Mutations in a nanobody modelled against a Luteibacter response regulator

Target, a response regulator from Luteibacter (possibly one domain of it): MSPAGAGLYLMTGPRIMLVEDEFLIAHVVSELLESEGMTVVGPYAAIQPAMAMLDGGERPDGAILDVNLAEQRVFSLADRLIELRVPIVFTTGYDASILPERYAGIPCLQKPVRIALVLDALGLTVPRSDETRPSSPREGQP

Starting nanobody (VHH), numbered sequentially along the chain: QVQLVESGGGLVQAGGSLRLSCAASGSTSLIFRMGWYRQAPGKQRELVAAILASGYTLYADSVKGRFTLSRDNAKNTVYLQMNSLKPEDTAVYYCNVRSYREYWGQGTQVTVSS

Modelled complex:
Amino acid sequence: MSPAGAGLYLMTGPRIMLVEDEFLIAHVVSELLESEGMTVVGPYAAIQPAMAMLDGGERPDGAILDVNLAEQRVFSLADRLIELRVPIVFTTGYDASILPERYAGIPCLQKPVRIALVLDALGLTVPRSDETRPSSPREGQP
Amino acid sequence: QVQLVESGGGLVQAGGSLRLSCAASGSTSLIFRMGWYRQAPGKQRELVAAILASGYTLYADSVKGRFTLSRDNAKNTVYLQMNSLKPEDTAVYYCNVRSYREYWGQGTQVTVSS
């Protein structure tokens, strides 16, 4: 539990849009995001309120998009977020999901998602000073 | 394809300052994150600082308050202002850029002497 007075100034974590129509999944993912210091935008069970938020001029720091929501409607939202340079990650309940080619390279994670993988996909993980992530320069595809 | 040009490294006394820069060119319209990693001899590469297209900035705990990351959107260039440098900041610093592919600079040496 955070101290009462300090909470007002600590409510500025990264804003993550969550689009997921299954109530239990949306609730669990929201709690996990909040436990990591994120602010959840939504969760939205459909793309229309998410679009309305973007039309209102708001810009999240990242977005988690359920492919199974409504395949074509999720993709129109994805296109808007990519245009705004908001990092996105797709989630799916199927073993394999076929995404339009324009999303090649965008992570698509199998449900139930591991929150650490979601945050890494969105570019939001920062290792603690006493933790070292194994890494070497990764060669991009030619 | 994204090309990265890094500059600004060198040798500096403890307590001093350096400013690194990294300019991205090429297919830059999809870049959502730019930043710096560093690798000291015998250690794993670690994130130093990154900035999202939204402007949200991430810092490693070890550099908070001493390093400031900023970006010039018109030039697709990020700057890392490193103040109050310590010998433990000695490392090769790598520019890192993410679209949905990850790009790395060639690295620039920063050496902080006591």

All structures, and the effect of every sequence change, are computed predictions rather than measurements.

1. The first trial concerns R101L, which leaves predicted binding about the same. Neither arginine nor leucine at this CDR3 position makes a consistent contact with the target, which may explain why the charge is dispensable. The pose shifts, and the binder's framework residue Tyr37 comes to rest against target Val126. The starting design remains the current lead.

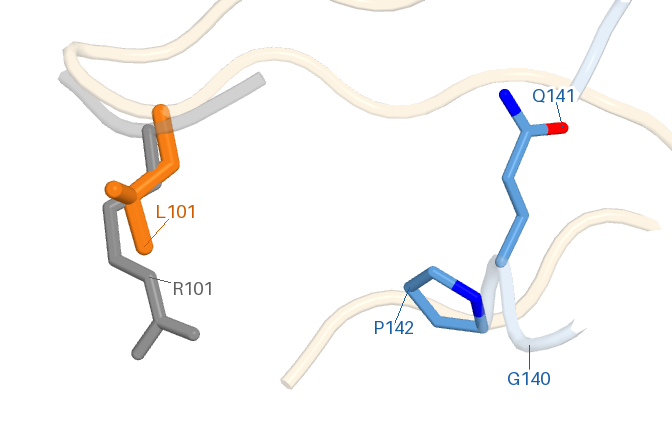
R101L with target Gly140, Gln141 and Pro142; in close-ups the old side chain is gray, the new one orange and target residues blue. Only one of the repeated predictions is pictured each time, with dashes for its possible hydrogen bonds; only those that persist from model to model count as bonds in the text.

2. With F32D, the binder is predicted to engage the target much as before. In CDR1, Phe32 lies against target Pro87; aspartate keeps that contact and adds target Arg85. As the pose shifts, binder Arg98 moves its hydrogen bond from the backbone of target Asp120 to that of Ala121, and binder Tyr100 loses its bond to target Ile88. Gains and losses may cancel, and the mutation is not kept.

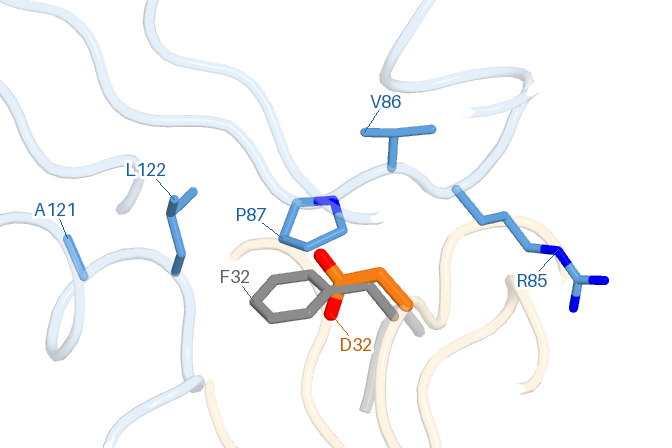
F32D with target Arg85, Val86, Pro87, Ala121 and Leu122.

3. For L58M+R98P, predicted binding is sharply down. In the current lead, Leu58 of CDR2 only grazes target Gly123 and Leu124, while Arg98 of CDR3 hydrogen-bonds to the backbone of target Asp120. The variant cannot be placed reliably. Proline cannot donate that bond and may distort CDR3, although its effect is not separable from the methionine's.

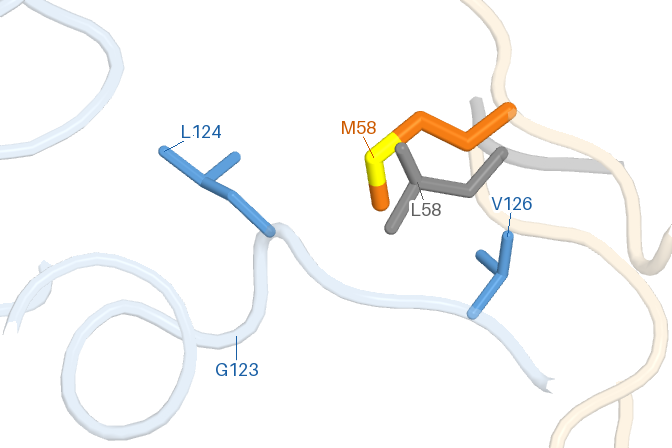
L58M with target Gly123, Leu124 and Val126.

4. The F32G+R33V variant, modelled with the target, appears to be a far weaker binder. It removes two CDR1 side chains: Phe32, which contacts target Pro87, and Arg33, which hydrogen-bonds to the backbone of target Gly123. No dependable pose results. Since position 32 tolerates aspartate, losing Arg33 is a plausible cause, but glycine could also loosen the loop.

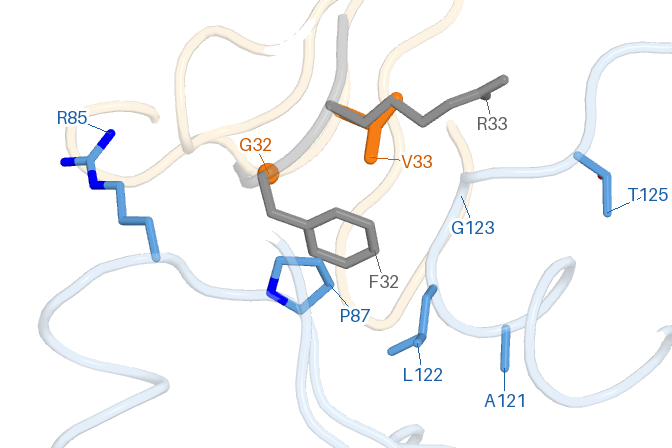
F32G+R33V laid onto the earlier design's pose, with target Arg85, Pro87, Gly123 and Thr125.

5. S54R+Y100Q, applied to the current lead, yields a much looser predicted binder. Beforehand, binder Ser54 hydrogen-bonds to target Asp61, and binder Tyr100 bonds to the backbone of target Ile88 while lying across Gly105, Ile106 and Pro107. The variant's placement is uncertain. Glutamine lacks the ring's broad surface, and arginine may be too long for the serine's site despite complementing the aspartate's charge.

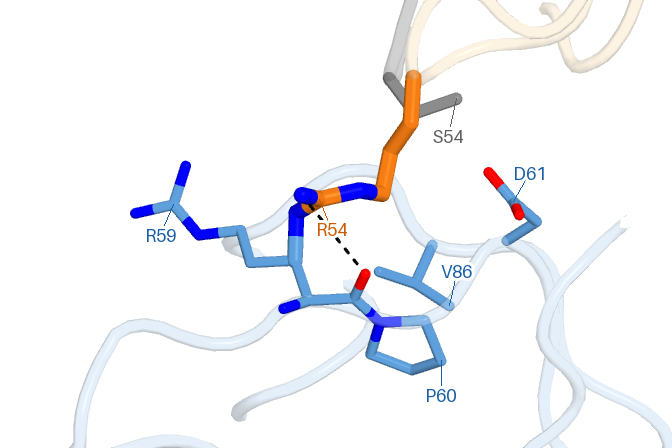
S54R with target Arg59, Pro60, Asp61 and Val86.

6. The computed result for R33Y+L58W is far weaker binding. Bulky aromatics replace binder Arg33, which bonds to the backbone of target Gly123, and binder Leu58, which brushes the same loop. With no trustworthy pose to inspect, a lost hydrogen bond and crowding both remain possible explanations. The starting design is still the current lead.

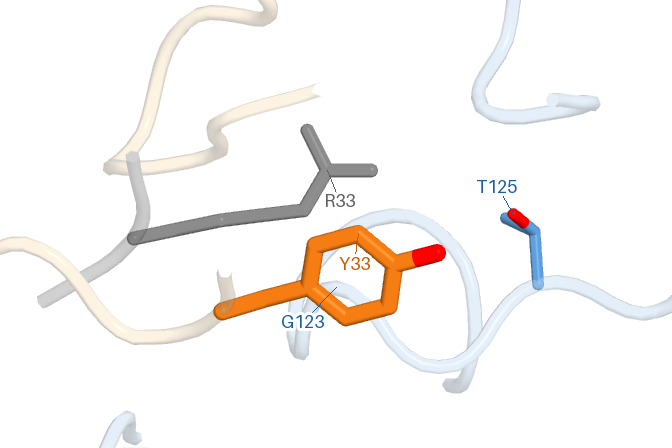
R33Y with target Gly123 and Thr125.

7. Next is I31F, which is predicted to help binding. Ile31 of CDR1 has only a marginal contact with target Arg85, and phenylalanine finds no steady partner, so local contacts do not explain the gain. The effect may be indirect, since the pose shifts and binder Leu58 settles against the hydrophobic Met11 of the target. This variant becomes the current lead.

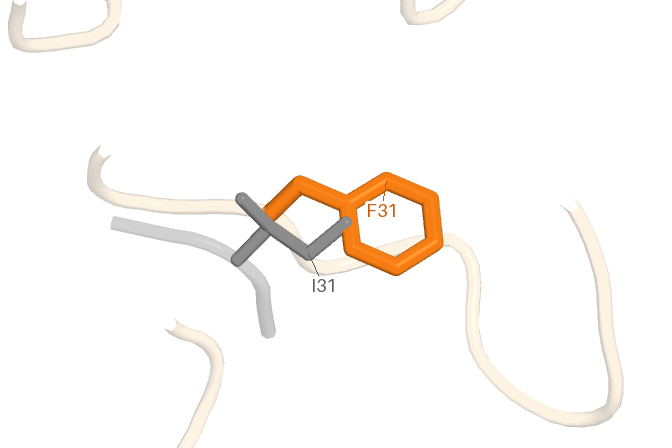
I31F, with the old binder laid onto the new pose and no target residue near enough to draw.

8. Carrying L52V+Y100D, the binder is expected to engage the target far less readily. It adopts a different pose, in which binder position 52 exchanges target Met11 and Leu124 for Asp61. Binder Asp100 scarcely reaches target Arg85, whereas tyrosine bonds to Ile88 and covers Ile106 and Pro107. Both mutations remove nonpolar surface from hydrophobic sites, so either could contribute.

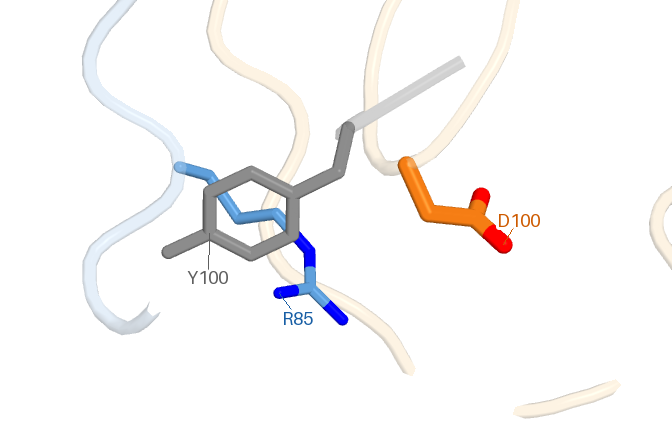
Y100D with target Arg85, the old binder laid onto the new pose.

9. For S29T+Y100D, modelled binding falls steeply. In the current lead, the backbone of Ser29 hydrogen-bonds to target Arg85, an interaction threonine could in principle keep. The variant has no reliable pose. Y100D is shared with the preceding trial, which suggests that a short, charged side chain suits the target's Ile106 and Pro107 patch poorly, though neither trial isolates it.

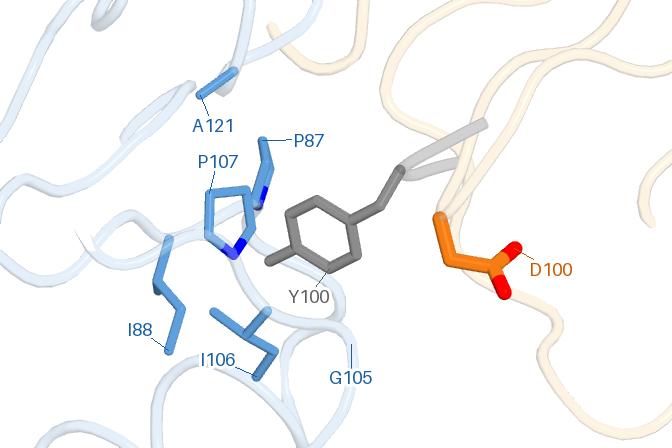
Y100D laid onto the earlier design's pose, with target Pro87, Ile88, Ile106 and Pro107.

10. Modelled in the complex, A53S+L58I appears to be a weaker binder. Binder Ala53 just reaches target Arg59, whereas serine hydrogen-bonds to it and to the backbone of target Arg85. Binder Ile58 keeps leucine's contacts with target Tyr9 and Met11, and further contacts form elsewhere. These changes do not account for the decline, but they show that added hydrogen bonds need not improve a design.

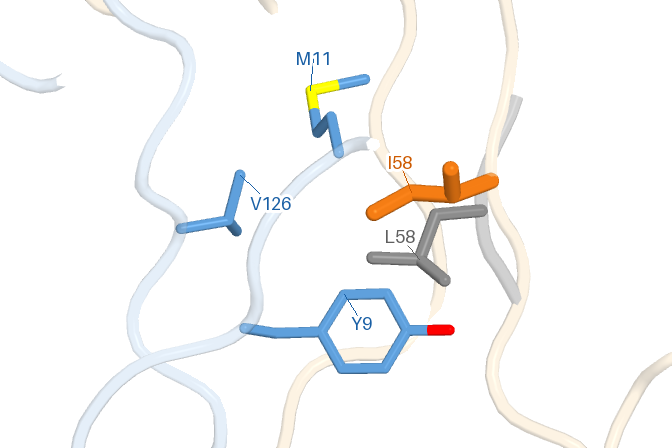
L58I with target Tyr9, Met11 and Val126.

11. Introducing Y56F yields a tighter predicted binder. Tyr56 of CDR2 lies along target Thr12, Gly13 and Pro14 and hydrogen-bonds to the Thr12 backbone. Phenylalanine gives up the bond but keeps the packing and extends it to target Met11, suggesting that the ring matters more than the hydroxyl. Elsewhere, binder Gln44 meets target Glu131, and binder Ser29 loses its bond to target Arg85. Y56F joins I31F in the current lead.

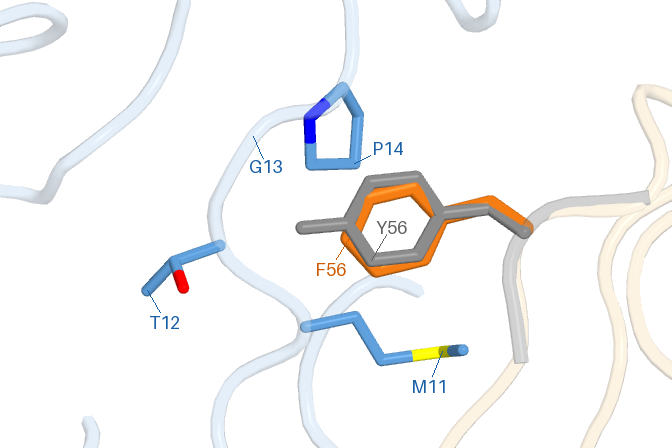
Y56F with target Met11, Thr12, Gly13 and Pro14.

12. For S29F, the computation gives weaker binding. Binder Ser29 now only skims target Arg85, while phenylalanine reaches target Ile106. Other contacts also appear, but binder Leu47, Leu52 and Leu58 lose their packing against target Arg128, Leu124 and Val126, respectively. The new hydrophobic contact may therefore come at the expense of the fit elsewhere.

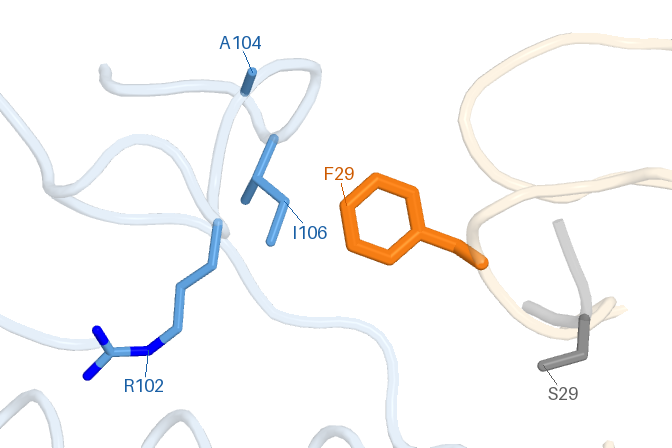
S29F with target Arg102, Ala104 and Ile106, the old binder laid onto the new pose.

13. This trial concerns F56V+Y100M, which is predicted to hurt binding severely. It removes two binder rings: Phe56, which lies along target Met11 to Pro14, and Tyr100, which contacts target Ile106 and Pro107 and bonds to Ile88. No convincing pose emerges. Both replacements are nonpolar, so hydrophobicity alone seems insufficient at one or both sites.

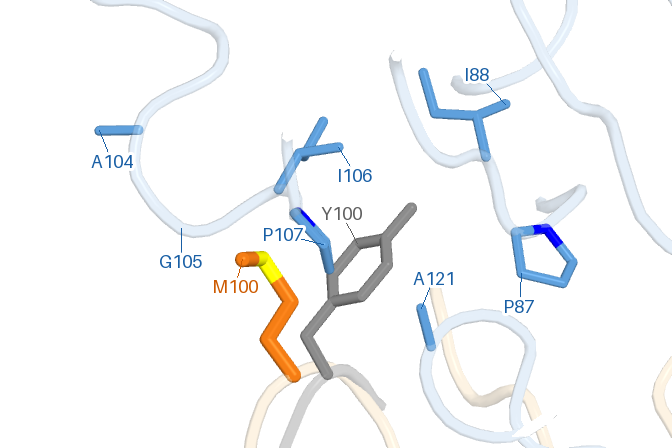
Y100M laid onto the earlier design's pose, with target Ile88, Gly105, Ile106 and Pro107.

14. With L52W, the binder is predicted to bind less readily. Leu52 of CDR2 sits among target Met11, Pro14 and Leu124; tryptophan trades Pro14 for Val126 and hydrogen-bonds to the backbone of target Gly123. The pose shifts and, despite gains at target Arg85 and Pro127, binder Arg33 loses its own bond to Gly123 and binder Leu47 leaves Val126. The larger ring seems to displace useful interactions.

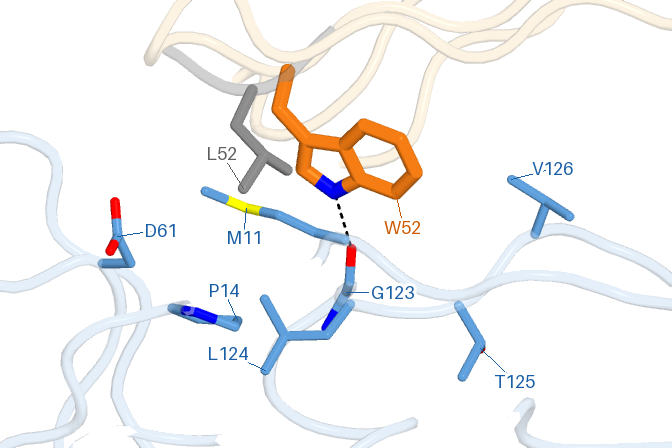
L52W with target Met11, Pro14, Gly123, Leu124 and Val126.

15. For F56T, predicted binding is down by a wide margin. The binder's phenylalanine spans target Met11 to Pro14, whereas threonine makes only glancing contact with Met11 and Asp61. This single mutation isolates position 56 and, consistent with the earlier valine variant, suggests that a small branched side chain cannot cover the target's glycine and proline as a flat ring does.

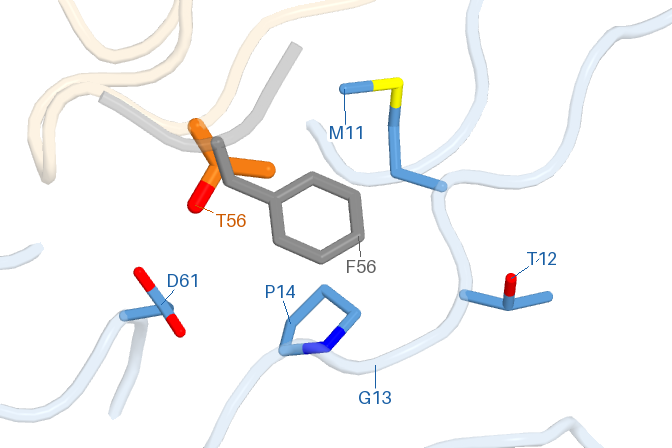
F56T with target Met11, Thr12, Gly13, Pro14 and Asp61.

16. The S29Y+L30G variant, as modelled, appears to be a stronger binder. Unlike serine, which hardly meets target Arg85, binder Tyr29 rests against target Ile82 and Ile106 and hydrogen-bonds to the backbone of target Arg102. Binder Gly30 gives up leucine's packing with Ile82 and Arg85. Binder Arg45 gains target Asp130, while binder Gln44 leaves target Glu131. The contrast with S29F could reflect the hydroxyl, room freed by glycine, or both. The two mutations enter the current lead.

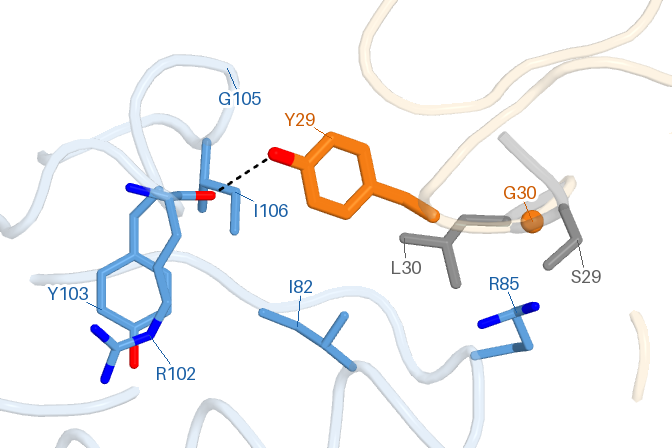
S29Y+L30G with target Ile82, Arg85, Arg102 and Ile106, the old binder laid onto the new pose.

17. Y29A, applied to the current lead, yields a far looser predicted binder. The tyrosine's contacts with target Ile82, Ile106 and Arg102 give way to a bond from the alanine's backbone to target Arg85. The pose shifts, and binder Arg33 and Tyr37 lose their hydrogen bonds to target Thr125 and Pro127, respectively. Alongside Gly30, the binder's Tyr29 thus appears to steady the wider interface.

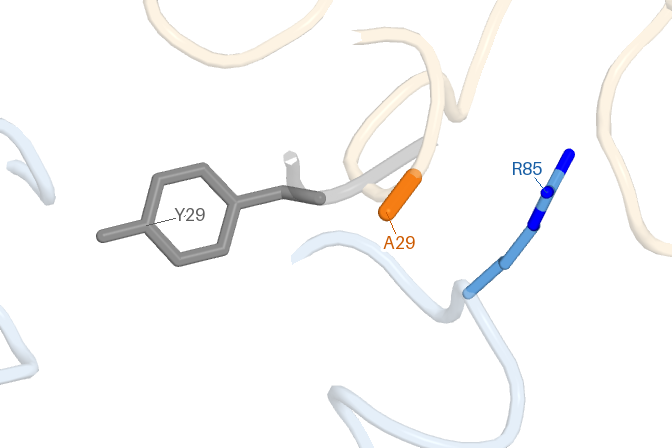
Y29A with target Arg85, the old binder laid onto the new pose.

18. The computed result for S54K+Y100F is much weaker binding. Binder Lys54 touches target Pro14 in place of serine's hydrogen bond to Asp61. Binder Phe100 still finds hydrophobic partners in target Ile82, Val86, Ile88 and Ile106, but lacks the hydroxyl to bond with the Ile88 backbone. The shifted pose also costs binder Arg33 its bond to target Gly123. Lost polar anchors are a plausible cause, though the mutations cannot be separated. Neither is kept.

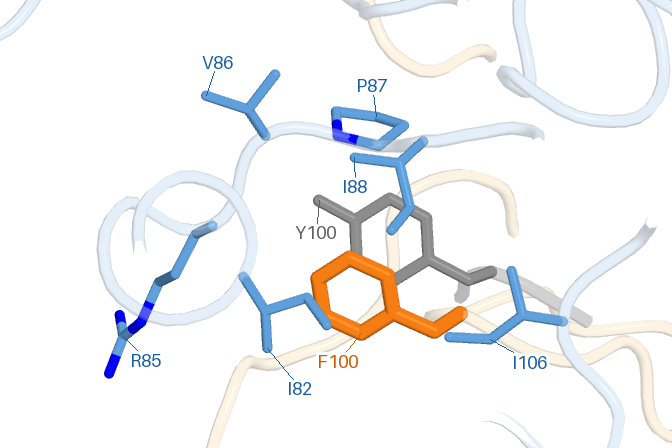
Y100F with target Ile82, Val86, Ile88 and Ile106, the old binder laid onto the new pose.

The best design overall is that of trial 16, which carries S29Y+L30G+I31F+Y56F. Its interface is modelled with confidence, and it is predicted to bind far better than the starting design.

Final sequence: QVQLVESGGGLVQAGGSLRLSCAASGSTYGFFRMGWYRQAPGKQRELVAAILASGFTLYADSVKGRFTLSRDNAKNTVYLQMNSLKPEDTAVYYCNVRSYREYWGQGTQVTVSS

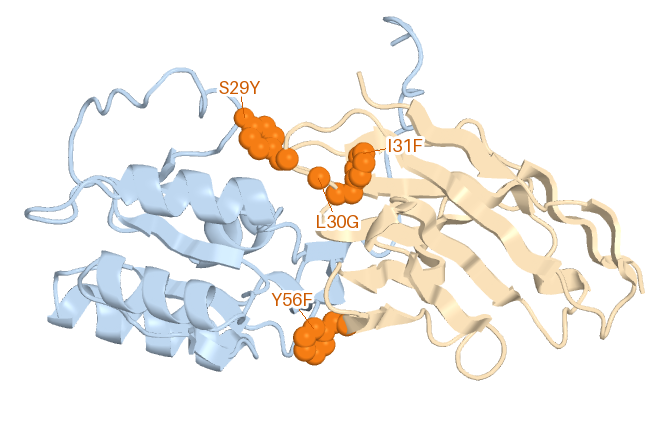
The final complex, with the target pale blue, the binder pale orange and side chains that differ from the start as orange spheres.

The predictions favor aromatic rings at binder positions 29, 56 and 100. Tyr29, paired with Gly30, covers target Ile82 and Ile106 and bonds to the Arg102 backbone. Binder Phe56 lies over target Gly13 and Pro14, where it does better without a hydroxyl. Binder Tyr100 combines packing against target Ile106 and Pro107 with a bond to the Ile88 backbone. The binder's Phe31 is also favored, without a clear contact to explain it.

Around these, the favored binder keeps leucines at 52 and 58 against the hydrophobic surface near target Met11. Its Arg33 bonds to the backbone of target Gly123 and Thr125, its Ser54 bonds to target Asp61, and its Arg98 forms a salt bridge with target Asp120. Support for Leu58, Tyr100 and these polar residues rests on contacts and paired mutations only. Framework Tyr37, Arg45, Leu47 and Trp104, none of them varied, line the target segment from Val126 to Pro134.

Binder positions 32 and 101 tolerate the single mutations tried in the starting design. The predictions disfavor small branched residues at 56, tryptophan at 52, and either alanine at 29 beside Gly30 or phenylalanine there beside Leu30. They also disfavor every tested combination that replaces Arg33, Ser54, Leu58, Arg98 or Tyr100.